Mutating a minibinder against a Bet v I/Major latex protein domain-containing protein

The target, from Pentapetalae, has the sequence: MAEETLIKWEGKASAELSTLTAQQVWPFLEDFCNLHKLLPDIDTCYQVDGILGQPGLIRYCASTTTSSSSGNEETIIKWAKEKLLMIDPIKRCLSYEVIDNNIGMKSYVAKFVVSPINDDDGKDGCKIEWSFVSDPIEGLRFEDFLSYIEASLQSMAKKMEDSSCPPIF

The starting binder is: QRDTSAEDLFEEARELYRELLEAGGKDSRSEKRSFARRFRRIKRAARESGNSTSSFFLFPIAKRLFSLFLSSSQ

This is the structural model for those sequences.
């Protein structure tokens, strides 16, 4: 029986940043092992293998939730290790895959592209596109996963614009 | 007792987002308080769901909706 009969999820989300250029935004994404600075729900991120800035780099990312409802403290940690597959600072794009996790992801490859909104010099800001190909995650519908990606990208974009901080090198 | 499924929470989050976009920031004070209550309910339900995978994906959606609501409330 051929494995190509399995359903794949393919999707894309985008966000426009009107106050930052593509040159200003790209360093946030290029800084692969600092994802926790972009996504509030990710509280831990660090390098576990490979060479910074090069394909084969692996990051560990984790989200910790602590609850004290009902008088008991409960800690839930969801984590993933993600391997950088491609990075091109000139085209301002990168791709990565999940290689291990406890979230329920079986296969997940993503690509980020940062582009100027117009052809001149990006004076009108930039756009981030986040695309993915994934095996279905048990217990979720495609639209639920896509909504998570969309919400995460919008949070990331807002964080970049609200920080007004110089790009991290 | 009533249980709120993860699918119901995701649908409510998407509906609330759609309503916020349609309002375009012109909501009355009463409508804004209603949105705030619905956002807080979604966040609480996501935290209390007991299904850690569904919570992981739902919680950022709820946070984004609340953040978007705050940006649009002028």
């Amino acid at each position: 029986m051929a494995e190509e009969t399995l359903i794949k999820w393919e999707g894309k989300a985008s966000a426009e940043l009107s106050t930052l250029t593509a040159q200003q935004v790209w360093p946030f994404l290029e800084d692969f092992c600092n994802l926790h600075k972009l996504l509030p729900d990710i509280d831990t991120c660090y390098q576990v293998d490979g060479i910074l800035g090069q394909p084969g780099l692996i990051r560990y990312c984790a989200s910790t939730t602590t609850s004290s409802s009902s008088g008991n403290e409960e800690t839930i940690i969801k984590w993933a290790k993600e391997k950088l597959l491609m990075i091109d600072p000139i085209k301002r794009c990168l791709s990565y895959e999940v290689i291990d996790n406890n979230i329920g992801m079986k296969s997940y490859v993503a690509k980020f592209v940062v582009s100027p909104i117009n052809d001149d010099d990006g004076k009108d800001g930039c756009k981030i596109e986040w695309s993915f190909v994934s095996d279905p995650i048990e217990g979720l519908r495609f639209e639920d996963f896509l909504s998570y990606i969309e919400a995460s990208l919008q949070s990331m974009a807002k964080k970049m614009e609200d920080s007004s901080c110089p790009p991290i090198f | 007792q009533r249980d709120t499924s993860a699918e119901d929470l995701f649908e409510e989050a998407r509906e609330l987002y759609r309503e916020l976009l349609e309002a375009g920031g012109k909501d009355s004070r009463s409508e804004k308080r209603s949105f705030a209550r619905r956002f807080r309910r979604i966040k609480r339900a996501a935290r209390e769901s007991g299904n850690s995978t569904s919570s992981f994906f739902l919680f950022p959606i709820a946070k984004r909706l609340f953040s978007l609501f705050l940006s649009s409330s002028q």

The structures and binding effects that follow, however plausible, are computed predictions and have not been measured.

1. Say we engineer Phe56 to Trp into the binder. Should we predict a gain, a loss or no real change in binding? A loss. The mutation puts a larger aromatic ring on the binder's third helix. Neither version settles into a reliable pose on the target, so no contact can be blamed, and the starting design remains the parent.

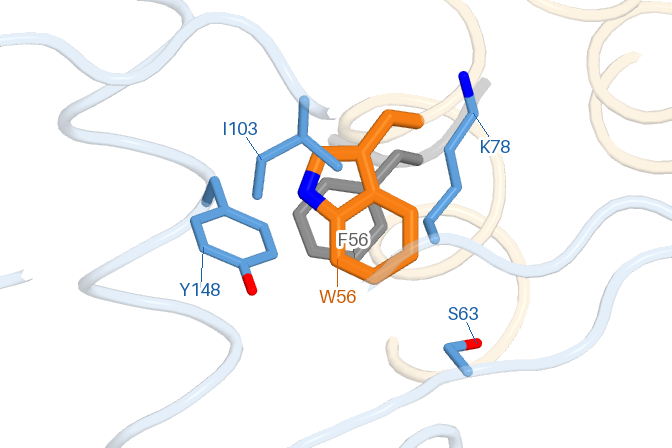
Phe56 to Trp, with the old side chain in gray, the new one in orange, and target residues Ser63, Lys78, Ile103 and Tyr148 in blue. Throughout, dashed lines are the polar contacts of just the one model drawn; the description keeps to bonds found in a majority of the models.

2. Is the Phe57 to His variant predicted to bind worse than the parent? Yes, it is worse. This next position along the helix trades a hydrophobic ring for a smaller, more polar one. That could remove useful packing surface, but with both poses uncertain it is only a guess. Phe57 stays.

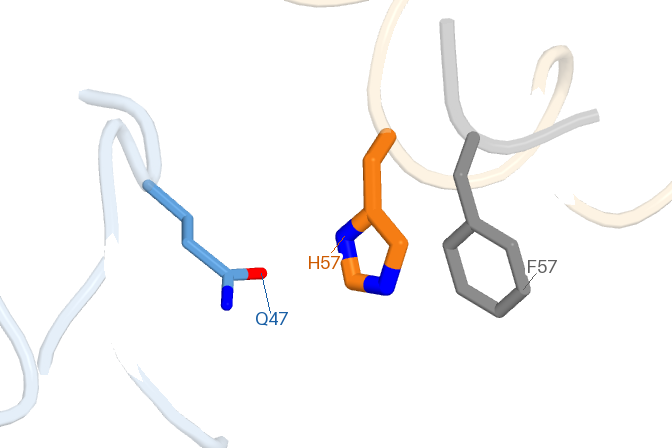
Phe57 to His near target Gln47, with the old binder laid onto the new pose.

3. How would you characterise the impact of Thr53 to Lys on the bound state? In the model, it is destabilised. A short, neutral side chain near the start of the third helix becomes long and positively charged. There is still no trustworthy pose to show why this hurts, and we keep threonine.

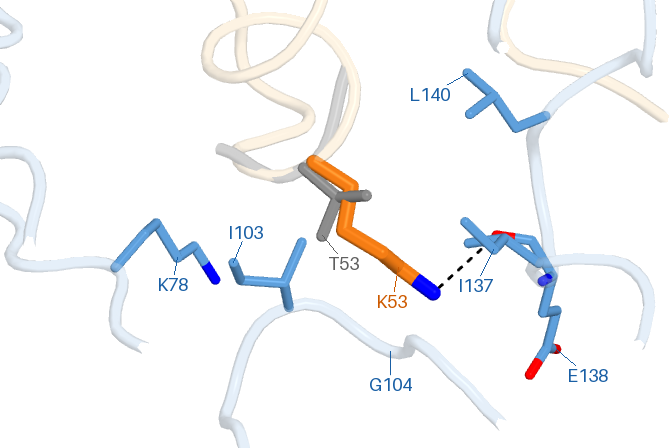
Thr53 to Lys, with target Lys78, Ile103, Gly104, Ile137, Glu138 and Leu140.

4. And Thr53 to Val: good idea or bad idea for binding? Bad idea; predicted binding drops. Valine has nearly the shape of threonine, with a methyl in place of the hydroxyl. That hints that the hydroxyl is useful, though the pose is too uncertain to identify a partner. The parent is unchanged.

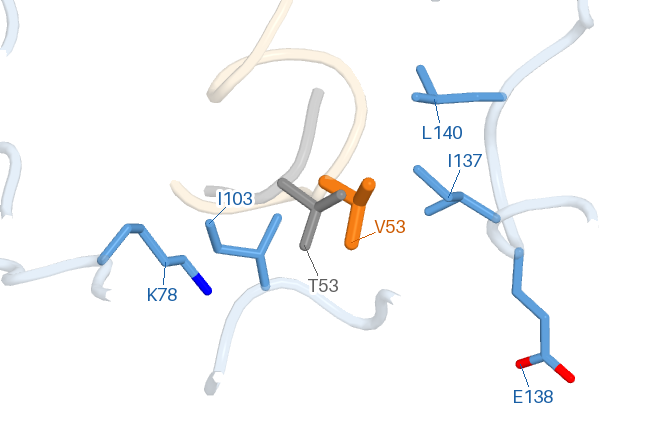
Thr53 to Val, with target Lys78, Ile103, Ile137, Glu138 and Leu140.

5. Briefly, what does Thr53 to Phe do to binding? It is predicted to impair it. A large aromatic ring also fails to give a well-defined complex, so contacts offer no explanation. Threonine stays, having outperformed charged, small hydrophobic and aromatic replacements.

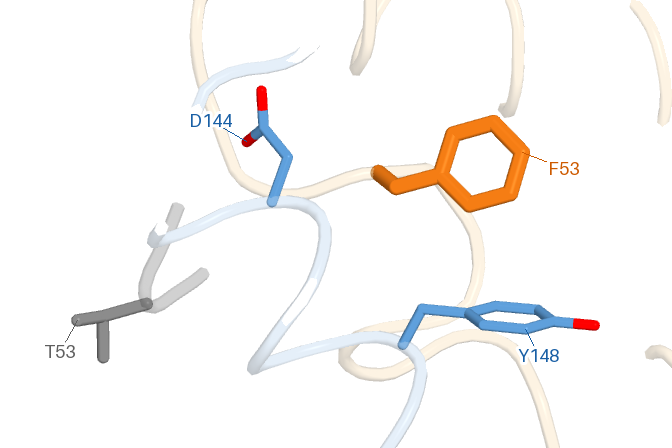
Thr53 to Phe near target Asp144 and Tyr148, with the old binder laid onto the new pose.

6. Suppose we introduce Ser72 to Leu. Gain, loss or no real change? A predicted gain. The binder now takes up a defined pose, yet Leu72, at the far end of the third helix, makes no consistent contact with the target. Leucine favors helices more than serine does, so it may act by steadying the binder itself. This variant becomes the parent.

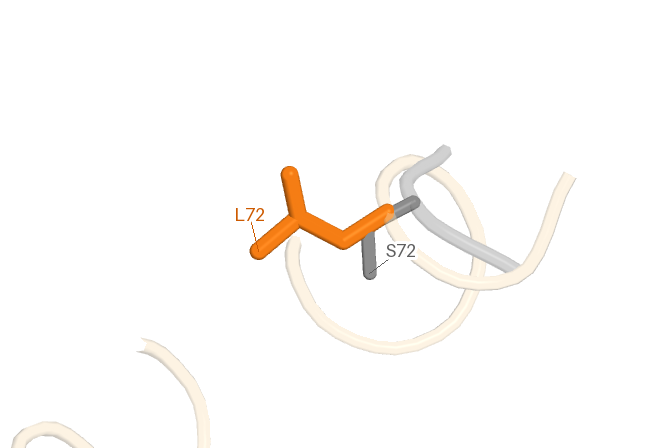
Ser72 to Leu, with no target residue close enough to be drawn.

7. Should we expect the Arg14 to Met variant to bind worse than the parent? Yes, much worse. Arg14, on the binder's first helix, forms a salt bridge with target Asp144. Methionine is long but uncharged and cannot replace that bond, and the model no longer places the binder reliably. The charge pair probably helps anchor it, and Arg14 is retained.

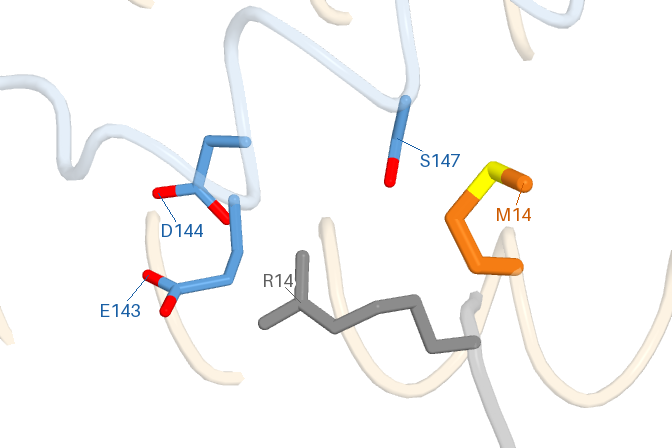
Arg14 to Met, with target Glu143, Asp144 and Ser147.

8. What does Ile61 to Phe do to the bound state? It is predicted to stabilise it greatly. From the third helix, Ile61 rests against target Ser147 and Tyr148; phenylalanine keeps both and also reaches Ala151. The binder's Tyr17 gains contacts with target Glu150, Ala151 and Gln154. Two polar links go: the hydrogen bond from binder Thr53 to the backbone of target Ile103, and the salt bridge from binder Lys63 to target Asp41. The broader ring seems to seat the binder better along the target helix, outweighing those losses. Phe61 is carried forward.

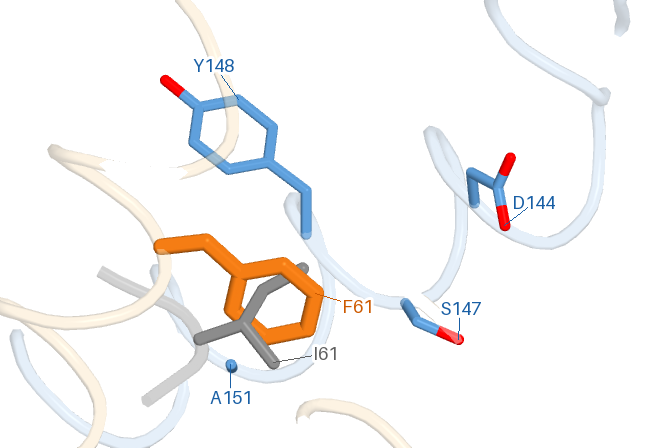
Ile61 to Phe, with target Asp144, Ser147, Tyr148 and Ala151.

9. Is Arg14 to Lys a good idea or a bad one? A bad one, as modelled binding falls. Like arginine, lysine pairs with target Asp144, touches Ser147 and lies near the like-charged Arg141. Elsewhere, binder Glu11 comes close to the similarly negative Asp144, binder Arg47 loses its hydrogen bond to the backbone of target Thr66, and binder Phe56 picks up target Asn102. Taken with the methionine result, this suggests that positive charge helps and that arginine's broad guanidinium group presents it best. Arginine stays.

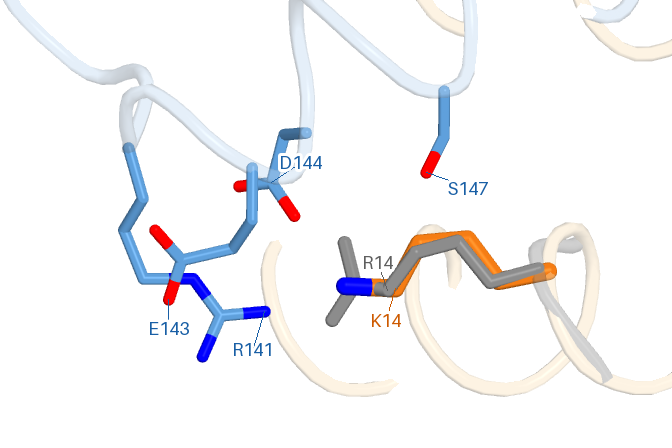
Arg14 to Lys, with target Arg141, Glu143, Asp144 and Ser147.

10. In short, how does Asn51 to Ala affect binding? It severely impairs it, by prediction. Asn51 lies in the loop before the binder's third helix and has no lasting target contact in the parent, yet without it the pose becomes unreliable. Contacts do not explain this. Asparagine can adopt backbone shapes that alanine disfavors, so it may be holding the turn. We keep it.

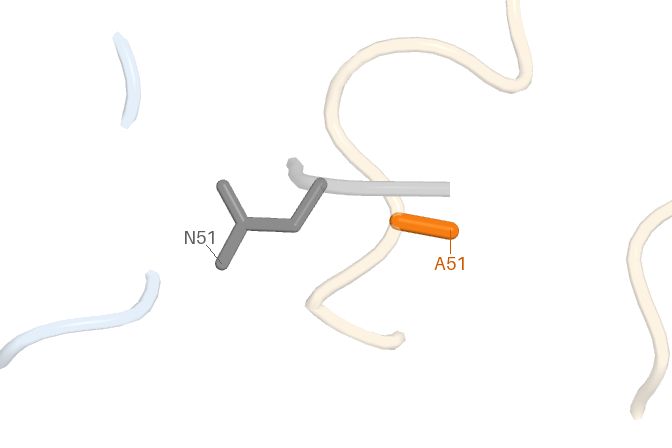
Asn51 to Ala, with the variant laid onto the earlier design's pose and no target residue close enough to be drawn.

11. Say we build in Arg47 to Lys. Does binding gain, lose or stay put? No real change is predicted. Arg47, on the second helix, hydrogen-bonds to the backbone of target Thr66 and makes a backbone hydrogen bond with target Ser67. Lysine keeps the first and drops the second. Either long, basic donor apparently serves here, and the parent stands.

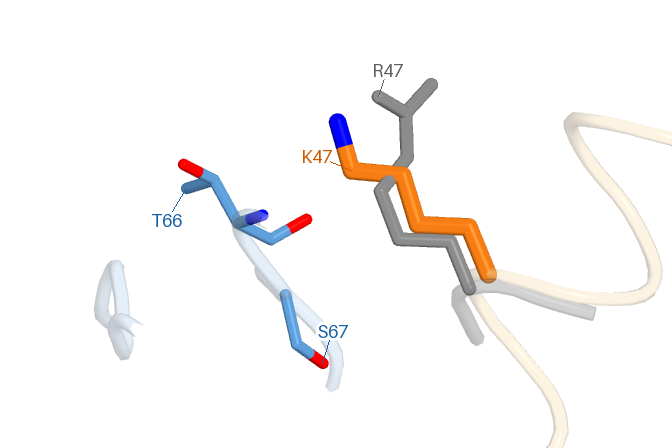
Arg47 to Lys, with target Thr66 and Ser67.

12. Is the Thr53 to Tyr variant expected to bind worse than the parent? Yes, far worse. Threonine only grazes target Ile103, Gly104, Ile137 and Glu138, whereas tyrosine presses against the first two. Binder Glu11 and Ser54 gain contacts with target Arg141 and Gly139, respectively. But binder Tyr17 leaves target Gln154, and binder Arg47 and Arg64 lose their hydrogen bonds with target Thr66 and Ser155. The ring may be shifting the whole binder. Since even valine fared worse, this position seems to need a side chain both small and polar, and Thr53 remains.

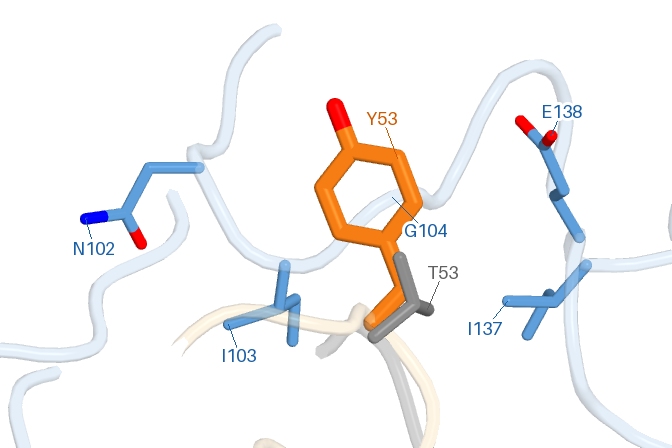
Thr53 to Tyr, with target Asn102, Ile103, Gly104, Ile137 and Glu138.

13. How would you describe the effect of Tyr17 to Leu on the bound state? The modelled complex is stabilised. Tyr17, on the first helix, lies against target Glu150, Ala151 and Gln154, and leucine keeps only the first two. However, binder Leu21 takes over Gln154 and binder Arg14 adds target Glu143, while binder Arg47 loses its bond to the backbone of target Thr66. A more compact hydrophobic residue may let the first helix fit the target more evenly. Leu17 joins the parent.

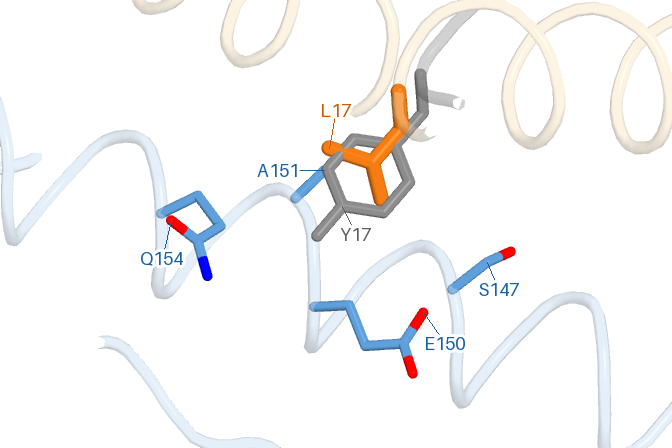
Tyr17 to Leu, with target Ser147, Glu150, Ala151 and Gln154.

14. Now take Glu7 to Asp, Phe39 to Leu, Pro60 to Met and Lys63 to Asn together: good idea or bad? Good idea; predicted affinity rises. On the first helix, Asp7 preserves the packing and salt bridge with target Arg141, though it sits near the like-charged Asp144. The binder's position 39, on the second helix, has no stable target contact either way. On the third, Met60 keeps proline's contacts with target Asp41 and Tyr148 and adds target Ser63, while binder Asn63 touches Asp41 as lysine did. Binder Thr53 regains its hydrogen bond to the backbone of target Ile103, and binder Phe56 meets target Thr65. Binder Arg64 gains target Asp41 but loses its backbone bond with Ser155, and both it and binder Ser67 leave target Pro40. Removing a proline may relieve the helix, but no single mutation can be credited. All four are kept.

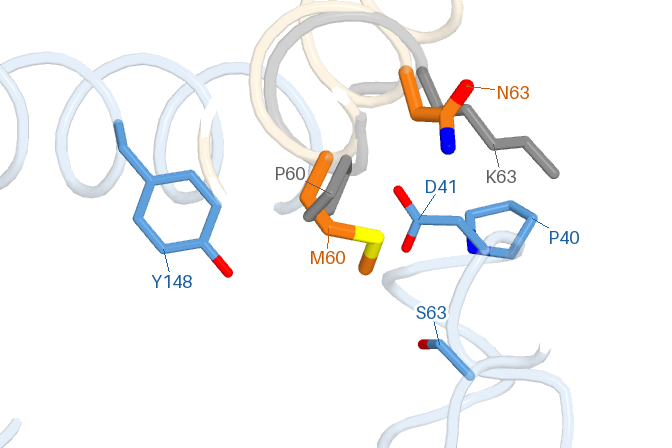
Pro60 to Met and Lys63 to Asn, with target Pro40, Asp41, Ser63 and Tyr148.

15. Briefly, Ser71 to Ala and binding? Essentially no effect is predicted. Ser71, late in the third helix, touches target Lys158 and hydrogen-bonds to Asp162; alanine keeps only the Lys158 contact. Binder Ser67 also loses its bond to target Ser155, and binder Leu68 leaves Ser155 and Lys158. These contacts may be worth little, or alanine's preference for helices may offset their loss. The parent keeps serine.

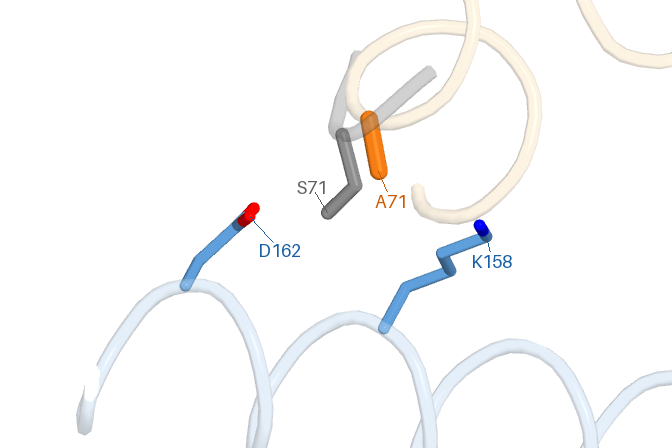
Ser71 to Ala, with target Lys158 and Asp162.

The best design overall is the one from trial 14: QRDTSADDLFEEARELLRELLEAGGKDSRSEKRSFARRLRRIKRAARESGNSTSSFFLFMFANRLFSLFLSLSQ

It combines Ser72 to Leu, Ile61 to Phe and Tyr17 to Leu with that trial's four mutations. It has a well-defined modelled interface and is predicted to bind far better than the start.

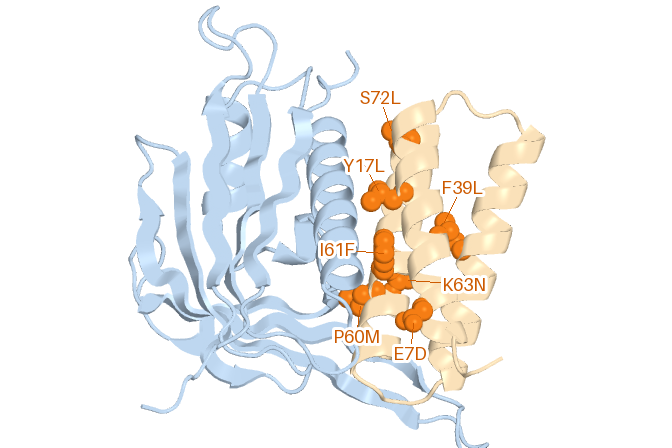
The whole final complex, with the target in pale blue, the binder in pale orange and the side chains that differ from the start as orange spheres.

So what does this target want from a binder? The predictions favor hydrophobic side chains along the target helix that carries Tyr148 and Ala151: an aromatic ring at binder position 61 and a compact leucine at 17. In the final model, binder Phe57 packs among target Ile103, Ile137, Leu140, Phe145 and Tyr148, flanked by binder Phe56 and Met60, while binder Leu68 and Leu72 reach target Lys158.

Around that core, they favor arginine at binder position 14, facing target Asp144. Binder Asp7 and Glu11 pair with target Arg141, and binder Arg64 bonds to target Asp41, Tyr148 and Ser152, though none of these was tested alone. Small polar residues suit binder positions 51 and 53, where Asn51 ends up hydrogen-bonded to target Lys78 and Thr53 to the backbone of target Ile103. Binder positions 47 and 71 tolerate conservative changes.

The predictions argue against replacing the binder's Arg14, even with lysine, against alanine at 51, and against bulk or loss of the hydroxyl at 53. On weaker evidence, gathered before there was a reliable pose, they also disfavor tryptophan at 56 and histidine at 57.